Designing a nanobody against an Enterocloster S4 domain protein

The target is an S4 domain protein from Enterocloster, or possibly one domain of it, with this sequence: MMKEFLLDWEKDTVEGAIEGLVGMGLVRDAKEFLNLLGRGEVSVEGELLAADDLGGVLYTGDVMKIGQGNFVRFIK

The binder is a nanobody that starts as: QVQLQESGGGLVQPGGSLRLSCTASESTGSMDAIGWYRQISGKERELVARIIIKNGRTDYSDSVKGRFTITRDNTKNTVYLQMNSLKRGDTAVYYCNAIIRGEKIHYRIWGQGTQVTVSS

The site lies mostly on target loops and includes Trp9, Glu10, Asp12, Glu47 to Leu49, Gly56 to Tyr59, and Lys76. Numbering is sequential along each chain and follows no antibody scheme. All the structures and binding outcomes here are computed, and none has been measured.

Do Asp32Thr, Arg50Ser and Ile105His together make a better, worse or equivalent binder? The prediction is a worse one, so the starting design stays. Originally, the binder's Asp32 hydrogen-bonds to target Tyr59, its Arg50 rests on target Trp9, and its Ile105 lies against target Asp53, Gly56 and Val57. The mutant cannot be placed reliably, and no single mutation can be blamed.

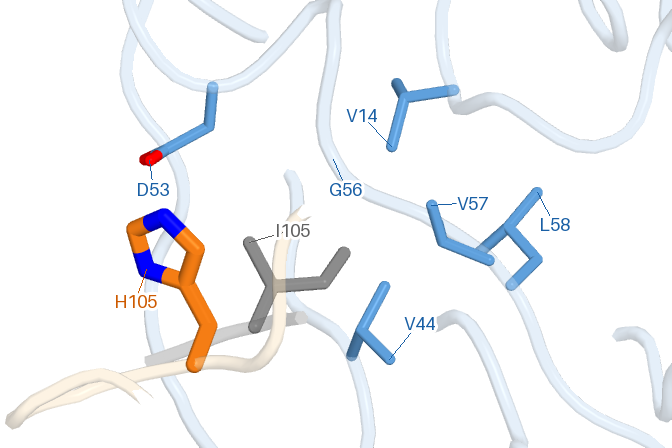
Ile105His is overlaid on the earlier pose near target Asp53, Gly56 and Val57, with the old side chain gray, the new one orange and target residues blue. In every panel, a dashed line is a polar contact in that particular model; only those that persist from model to model count as bonds in the text.

Does the Ile52Leu mutant hold the target more tightly? Seemingly not; its predicted grip loosens, and it is dropped. The binder's Ile52, in CDR2, has no steady target contact here, and the mutant's pose is uncertain, so contacts do not explain the loss.

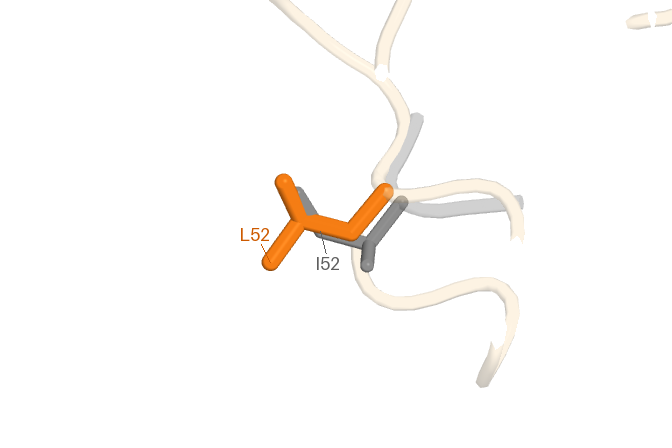
Ile52Leu is shown with no target residue close enough to draw.

Do Asp32Thr, Ile105Arg and Tyr107Trp tend to improve or spoil binding? They are predicted to spoil it and are not kept. The binder's Tyr107 hydrogen-bonds to target Asp53, and the other two positions also touch the target. Any of these contacts may suffer, but there is no dependable pose to show which.

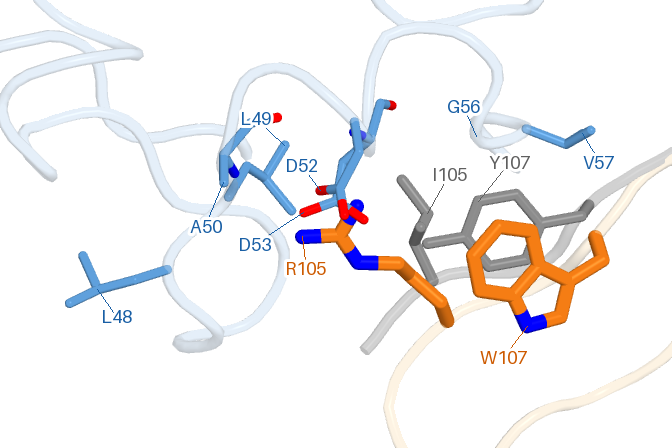
Ile105Arg and Tyr107Trp are overlaid on the earlier pose near target Leu49, Asp53 and Gly56.

Is the mutant with Ile99Val and Ile105Lys worse at binding than the starting design? Yes, it is computed to be worse and is discarded. In CDR3, Ile99 only grazes target Val57 and Tyr59, while Ile105 is in closer contact with the target. Shortening one or charging the other could be costly, though the new arrangement is unresolved.

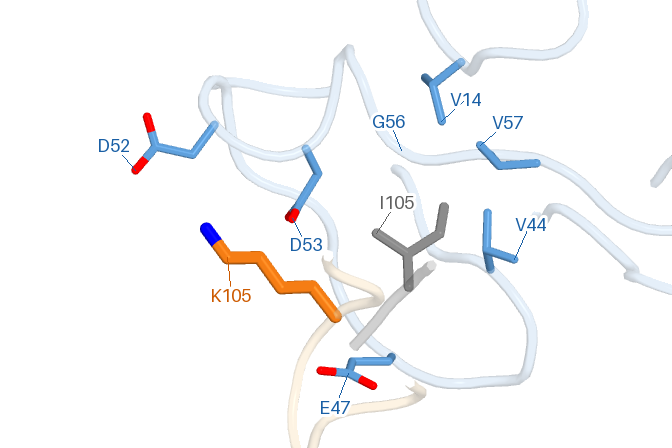
Ile105Lys is shown with target Val14, Val44, Glu47 and Asp53.

How do Gly56Asp, Glu103Arg and Ile105Leu in the binder rate: better, worse or equivalent? Predicted binding is worse, and the starting design again stays. Of the replaced residues, only Ile105 touches the target steadily. Without a trustworthy pose for the mutant, the cause remains open.

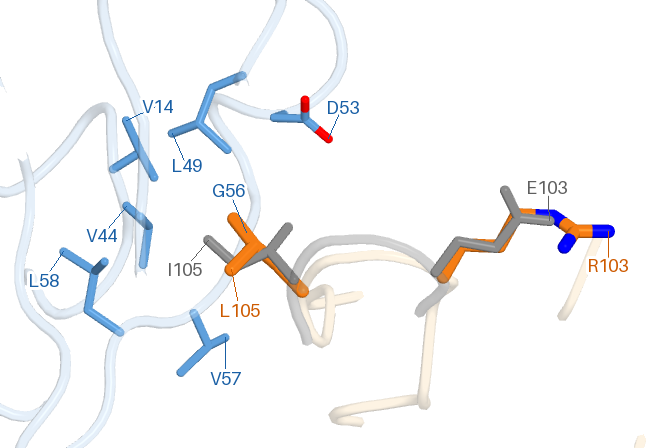
Ile105Leu and Glu103Arg are shown with target Val14, Val44, Leu49 and Asp53.

Does Asp32Asn tighten the nanobody's hold? Seemingly yes; predicted binding is far better, making this the best design so far. Like the aspartate, this CDR1 asparagine lies against target Tyr59, but its hydrogen bond there now involves the backbone. The pose shifts, bringing binder Ala33 onto target Trp9 and binder Tyr37 into a hydrogen bond with target Glu10. Binder Ile105 leaves target Val57, but like charges also separate: binder Glu44 from target Glu10, and binder Arg50 from target Lys76. A neutral amide may let the nanobody settle more comfortably on this acidic target.

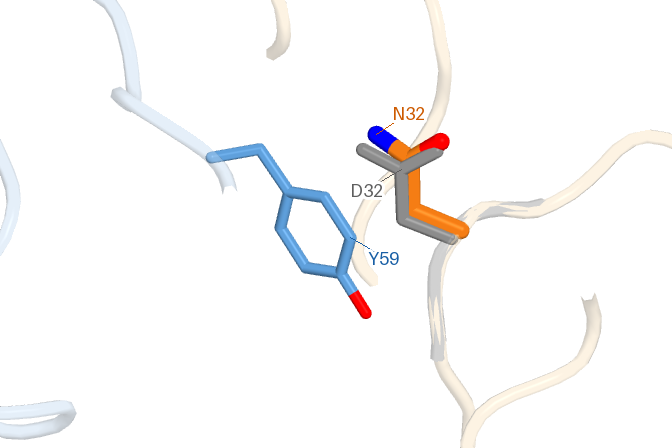
Asp32Asn is shown beside target Tyr59, with the old binder overlaid on the new pose.

Would adding Arg57Asp help or harm binding? It is predicted to harm it greatly and is discarded. The binder's Arg57 only brushes target Trp9 and Lys76, whereas aspartate forms a salt bridge with that lysine. Other CDR2 contacts appear too, but binder Tyr37 loses target Glu10 and binder Ile99 loses target Tyr59. The gains apparently cannot repay those losses.

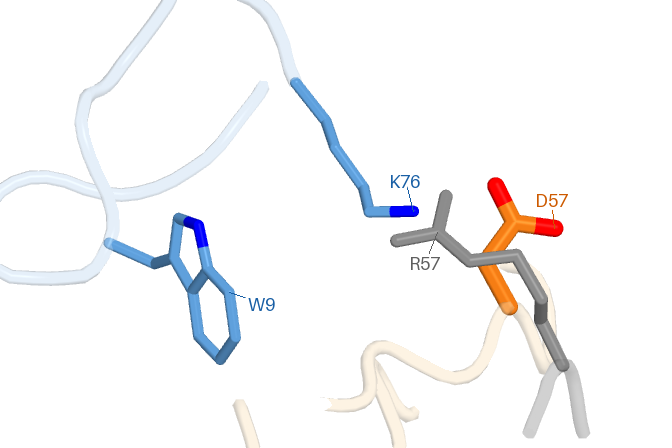
Arg57Asp is shown with target Trp9 and Lys76.

Is Ile99Val alone worse than the best design so far? Yes, its modelled binding is far worse, and it is not kept. In the shifted pose, binder Ile99 nestles against target Trp9, Val57 and Tyr59. Valine is one carbon smaller and probably underfills this hydrophobic patch, although no reliable pose confirms that.

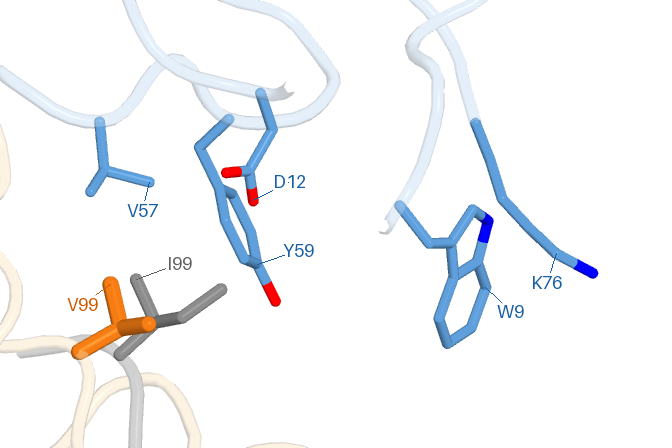
Ile99Val is shown with target Trp9, Val57 and Tyr59.

Does Ile52Val give a better, worse or equivalent binder? A far worse one is predicted, so isoleucine stays. Binder Ile52 now presses on target Trp9, while valine merely skims target Tyr59. Binder Ala33 also loses the tryptophan, as binder Leu47 gains it. The shorter side chain seems to unsettle the fit around that ring.

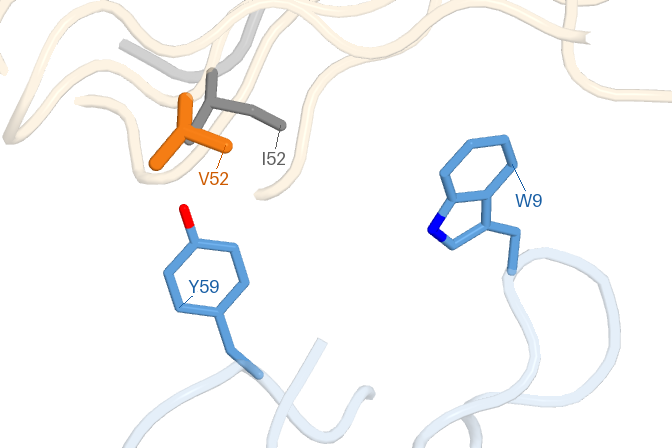
Ile52Val is shown with target Trp9 and Tyr59.

Does the mutant with Gly56Asp and Ile105Leu hold on more tightly? By prediction it does, and both mutations are carried forward. Binder position 56 makes no steady contact either way. At binder position 105, isoleucine touches target Leu49 and Gly56, and leucine additionally reaches target Val14, Val44 and Asp53. Its shape plausibly suits this largely hydrophobic pocket, though neither mutation is tested alone. The pair's earlier loss came with Glu103Arg and without Asp32Asn, and either difference could matter.

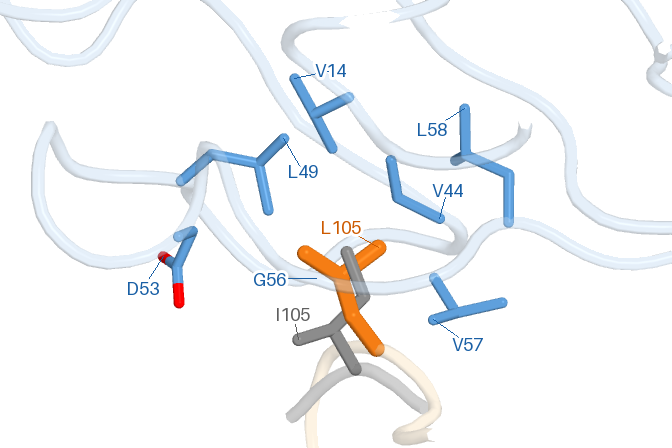
Ile105Leu is shown with target Val14, Val44, Leu49, Asp53 and Gly56.

Do Thr28Ile, Ile52Leu and Lys54Glu tend to improve or spoil binding? They improve predicted binding, and all three join the best design so far. Binder Leu52 lies against target Trp9 as isoleucine did, binder positions 28 and 54 have no steady contact before or after, and binder Tyr37 loses its packing against target Glu10. These contacts do not explain the gain. Ile52Leu alone set the starting design back, so either its context matters or its companions compensate.

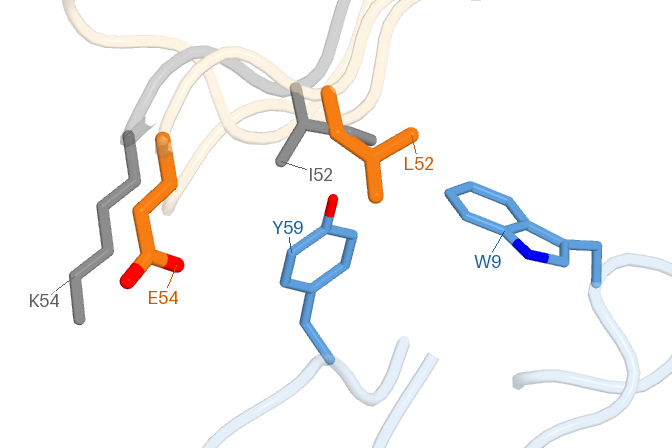
Ile52Leu and Lys54Glu are shown with target Trp9 and Tyr59.

Is the mutant with Arg57Phe and Arg108Leu worse than the best design so far? Yes, it is expected to bind far worse and is dropped; its pose is also unclear. Binder Arg57 hydrogen-bonds to the backbone of target Lys76. Binder Arg108 does the same with target Trp9 and forms a salt bridge with target Asp12. Hydrophobic side chains cannot supply these bonds, which may account for the loss.

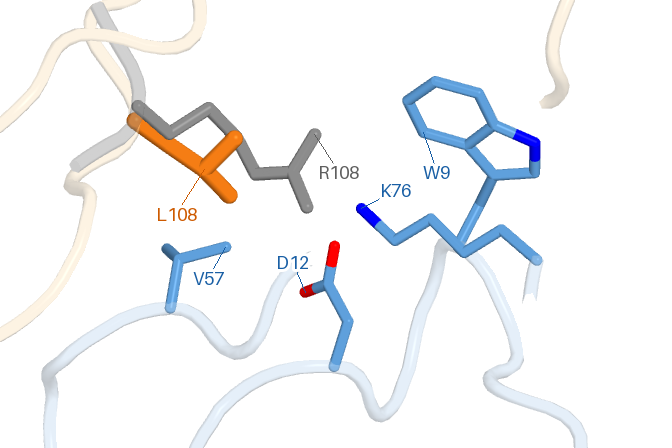
Arg108Leu is shown with target Trp9, Asp12, Val57 and Lys76.

Do Ile99Val and Leu105Trp leave the binder better, worse or unchanged? It is computed to be far worse, with no convincing pose, and neither is kept. Tryptophan may be too bulky for the pocket that leucine occupies beside target Val14 and Val44, but Ile99Val alone was already very damaging.

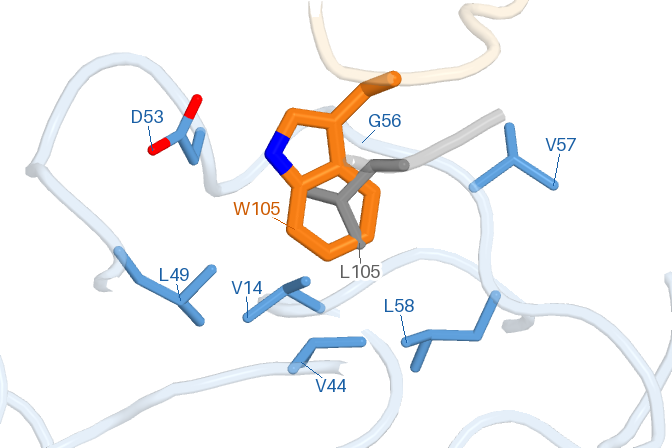
Leu105Trp is shown with target Val14, Val44 and Leu49.

Do Arg57Leu and Ile99Val strengthen the grip? Seemingly not; the predicted grip loosens sharply, and both are dropped. Binder Leu57 loses the hydrogen bond to the backbone of target Lys76. Binder Val99 keeps target Tyr59 but loses target Trp9 and Val57, supporting the idea that valine is too short. Binder Leu105 also slips off target Val14.

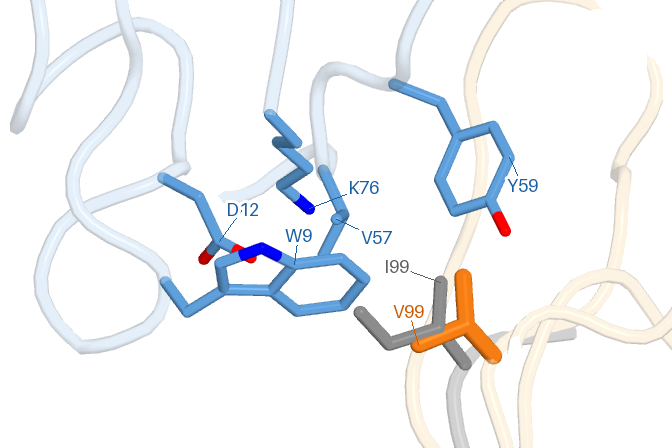
Ile99Val is shown with target Trp9, Val57, Tyr59 and Lys76.

Would Asp59Gly with Ile99Thr improve binding or spoil it? The pair is predicted to spoil it badly and is set aside. Glycine removes binder Asp59's faint contact with target Trp9. The smaller, more polar threonine hardly reaches target Trp9, Val57 and Tyr59, where isoleucine sat closely. Hydrogen bonds to target Glu10 and Lys76 also disappear.

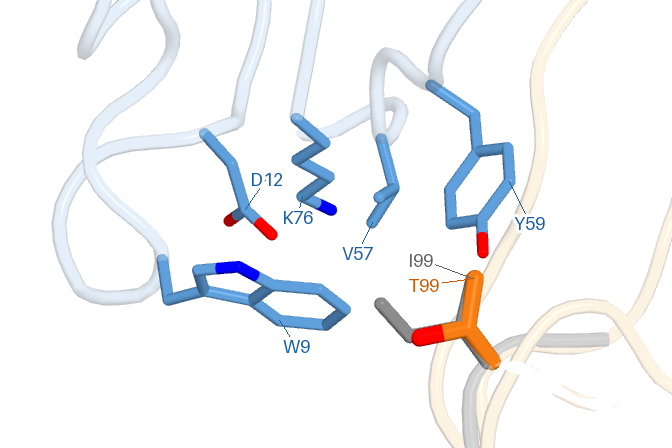
Ile99Thr is shown with target Trp9, Val57 and Tyr59.

Is Arg108Lys worse at binding than the best design so far? No, the two are predicted to be comparable, and arginine stays. Lysine preserves the salt bridge to target Asp12 and the hydrogen bond to the backbone of target Trp9, and also leans on target Val57. Either long, positive side chain seems to serve.

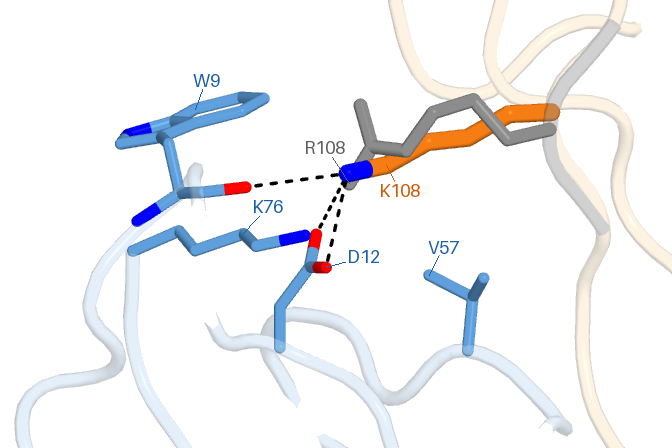
Arg108Lys is shown with target Trp9, Asp12 and Val57.

Is the mutant with Arg57Gln, Leu105Phe and Tyr107Leu better, worse or equivalent? It is predicted to bind far worse, so none of the three is adopted. Binder Tyr107 now only brushes target Val57, but binder Arg57 bonds to the backbone of target Lys76 and binder Leu105 sits in the pocket by target Val14 and Val44. Glutamine might miss that bond, or phenylalanine might crowd the pocket, but the mutant's pose is too uncertain to tell.

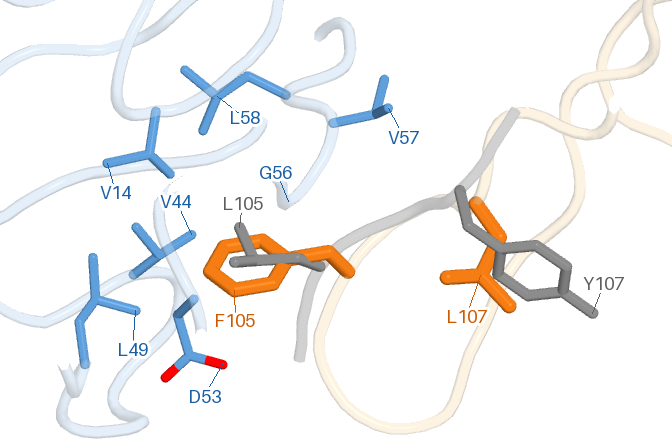
Leu105Phe and Tyr107Leu are shown with target Val14, Val44, Leu49 and Val57.

Does the mutant with Arg50Lys and Leu52Ala hold the target more tightly? Seemingly not; its modelled grip loosens, so it is not kept. Binder Lys50 retains arginine's contact with target Trp9, but binder Ala52 loses that ring and only grazes target Tyr59. Nearby contacts rearrange much as with Ile52Val, which points toward the smaller side chain without proving it responsible.

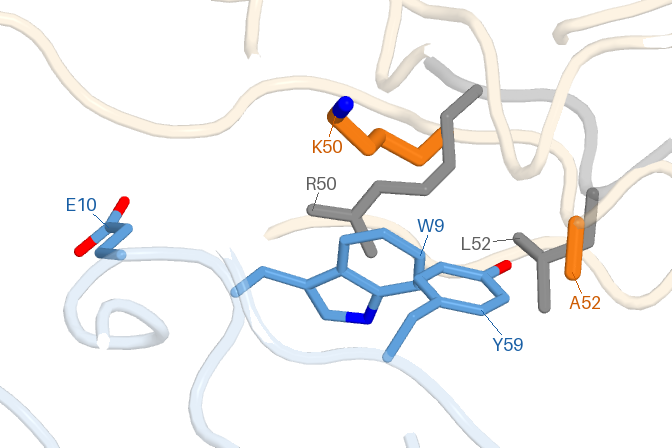
Leu52Ala and Arg50Lys are shown with target Trp9, Glu10 and Tyr59.

Does His106Val tend to improve or spoil binding? It is computed to spoil it severely, and histidine stays. Binder His106, in CDR3, makes a backbone-to-backbone hydrogen bond with target Val57, lies along target Val57, Leu58 and Tyr59, and hydrogen-bonds to target Asp62. Valine's side chain offers neither a flat ring nor a hydrogen bond, which probably explains the loss, though the mutant cannot be positioned with confidence.

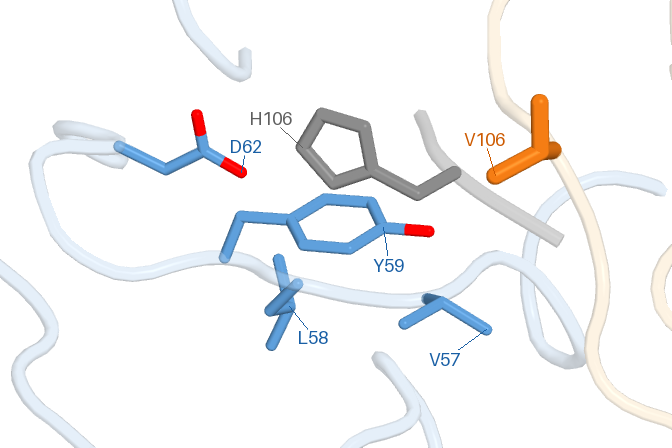
His106Val is shown with target Val57, Leu58, Tyr59 and Asp62.

The best design overall carries Thr28Ile, Asp32Asn, Ile52Leu, Lys54Glu, Gly56Asp and Ile105Leu. It has a confidently modelled interface and is predicted to bind far better than the starting nanobody. Its sequence is: QVQLQESGGGLVQPGGSLRLSCTASESIGSMNAIGWYRQISGKERELVARILIENDRTDYSDSVKGRFTITRDNTKNTVYLQMNSLKRGDTAVYYCNAIIRGEKLHYRIWGQGTQVTVSS

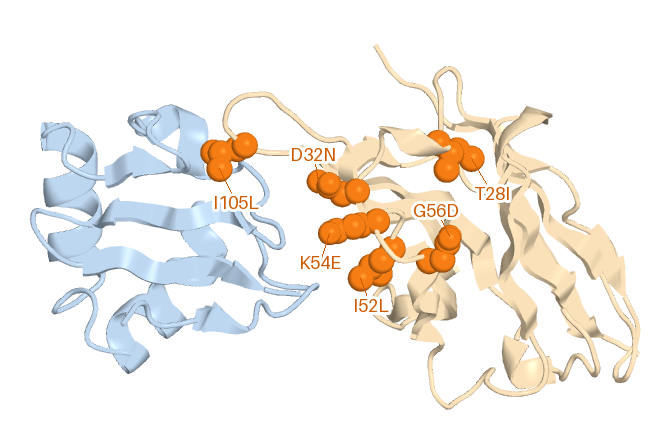
The final complex is shown with the target pale blue, the binder pale orange and the side chains that differ from the start as orange spheres.

What does this target want from a binder? The predictions favor a CDR3 with isoleucine at 99 against target Trp9, Val57 and Tyr59, leucine at 105 in the pocket by target Val14, Val44 and Leu49, histidine at 106 reaching target Asp62, and arginine or lysine at 108 facing target Asp12. Binder Lys104 adds a salt bridge to target Asp53, although no mutant tests it. In the other binder loops, the predictions favor asparagine over aspartate at 32 beside target Tyr59, leucine or isoleucine at 52 against target Trp9, and arginine at 57 by the backbone of target Lys76.

They argue against smaller side chains at binder positions 52 and 99, aspartate at 57 and valine at 106. Aromatic or positive residues at 105, and uncharged ones at 57 or 108, also look best avoided, though they appear only alongside other mutations.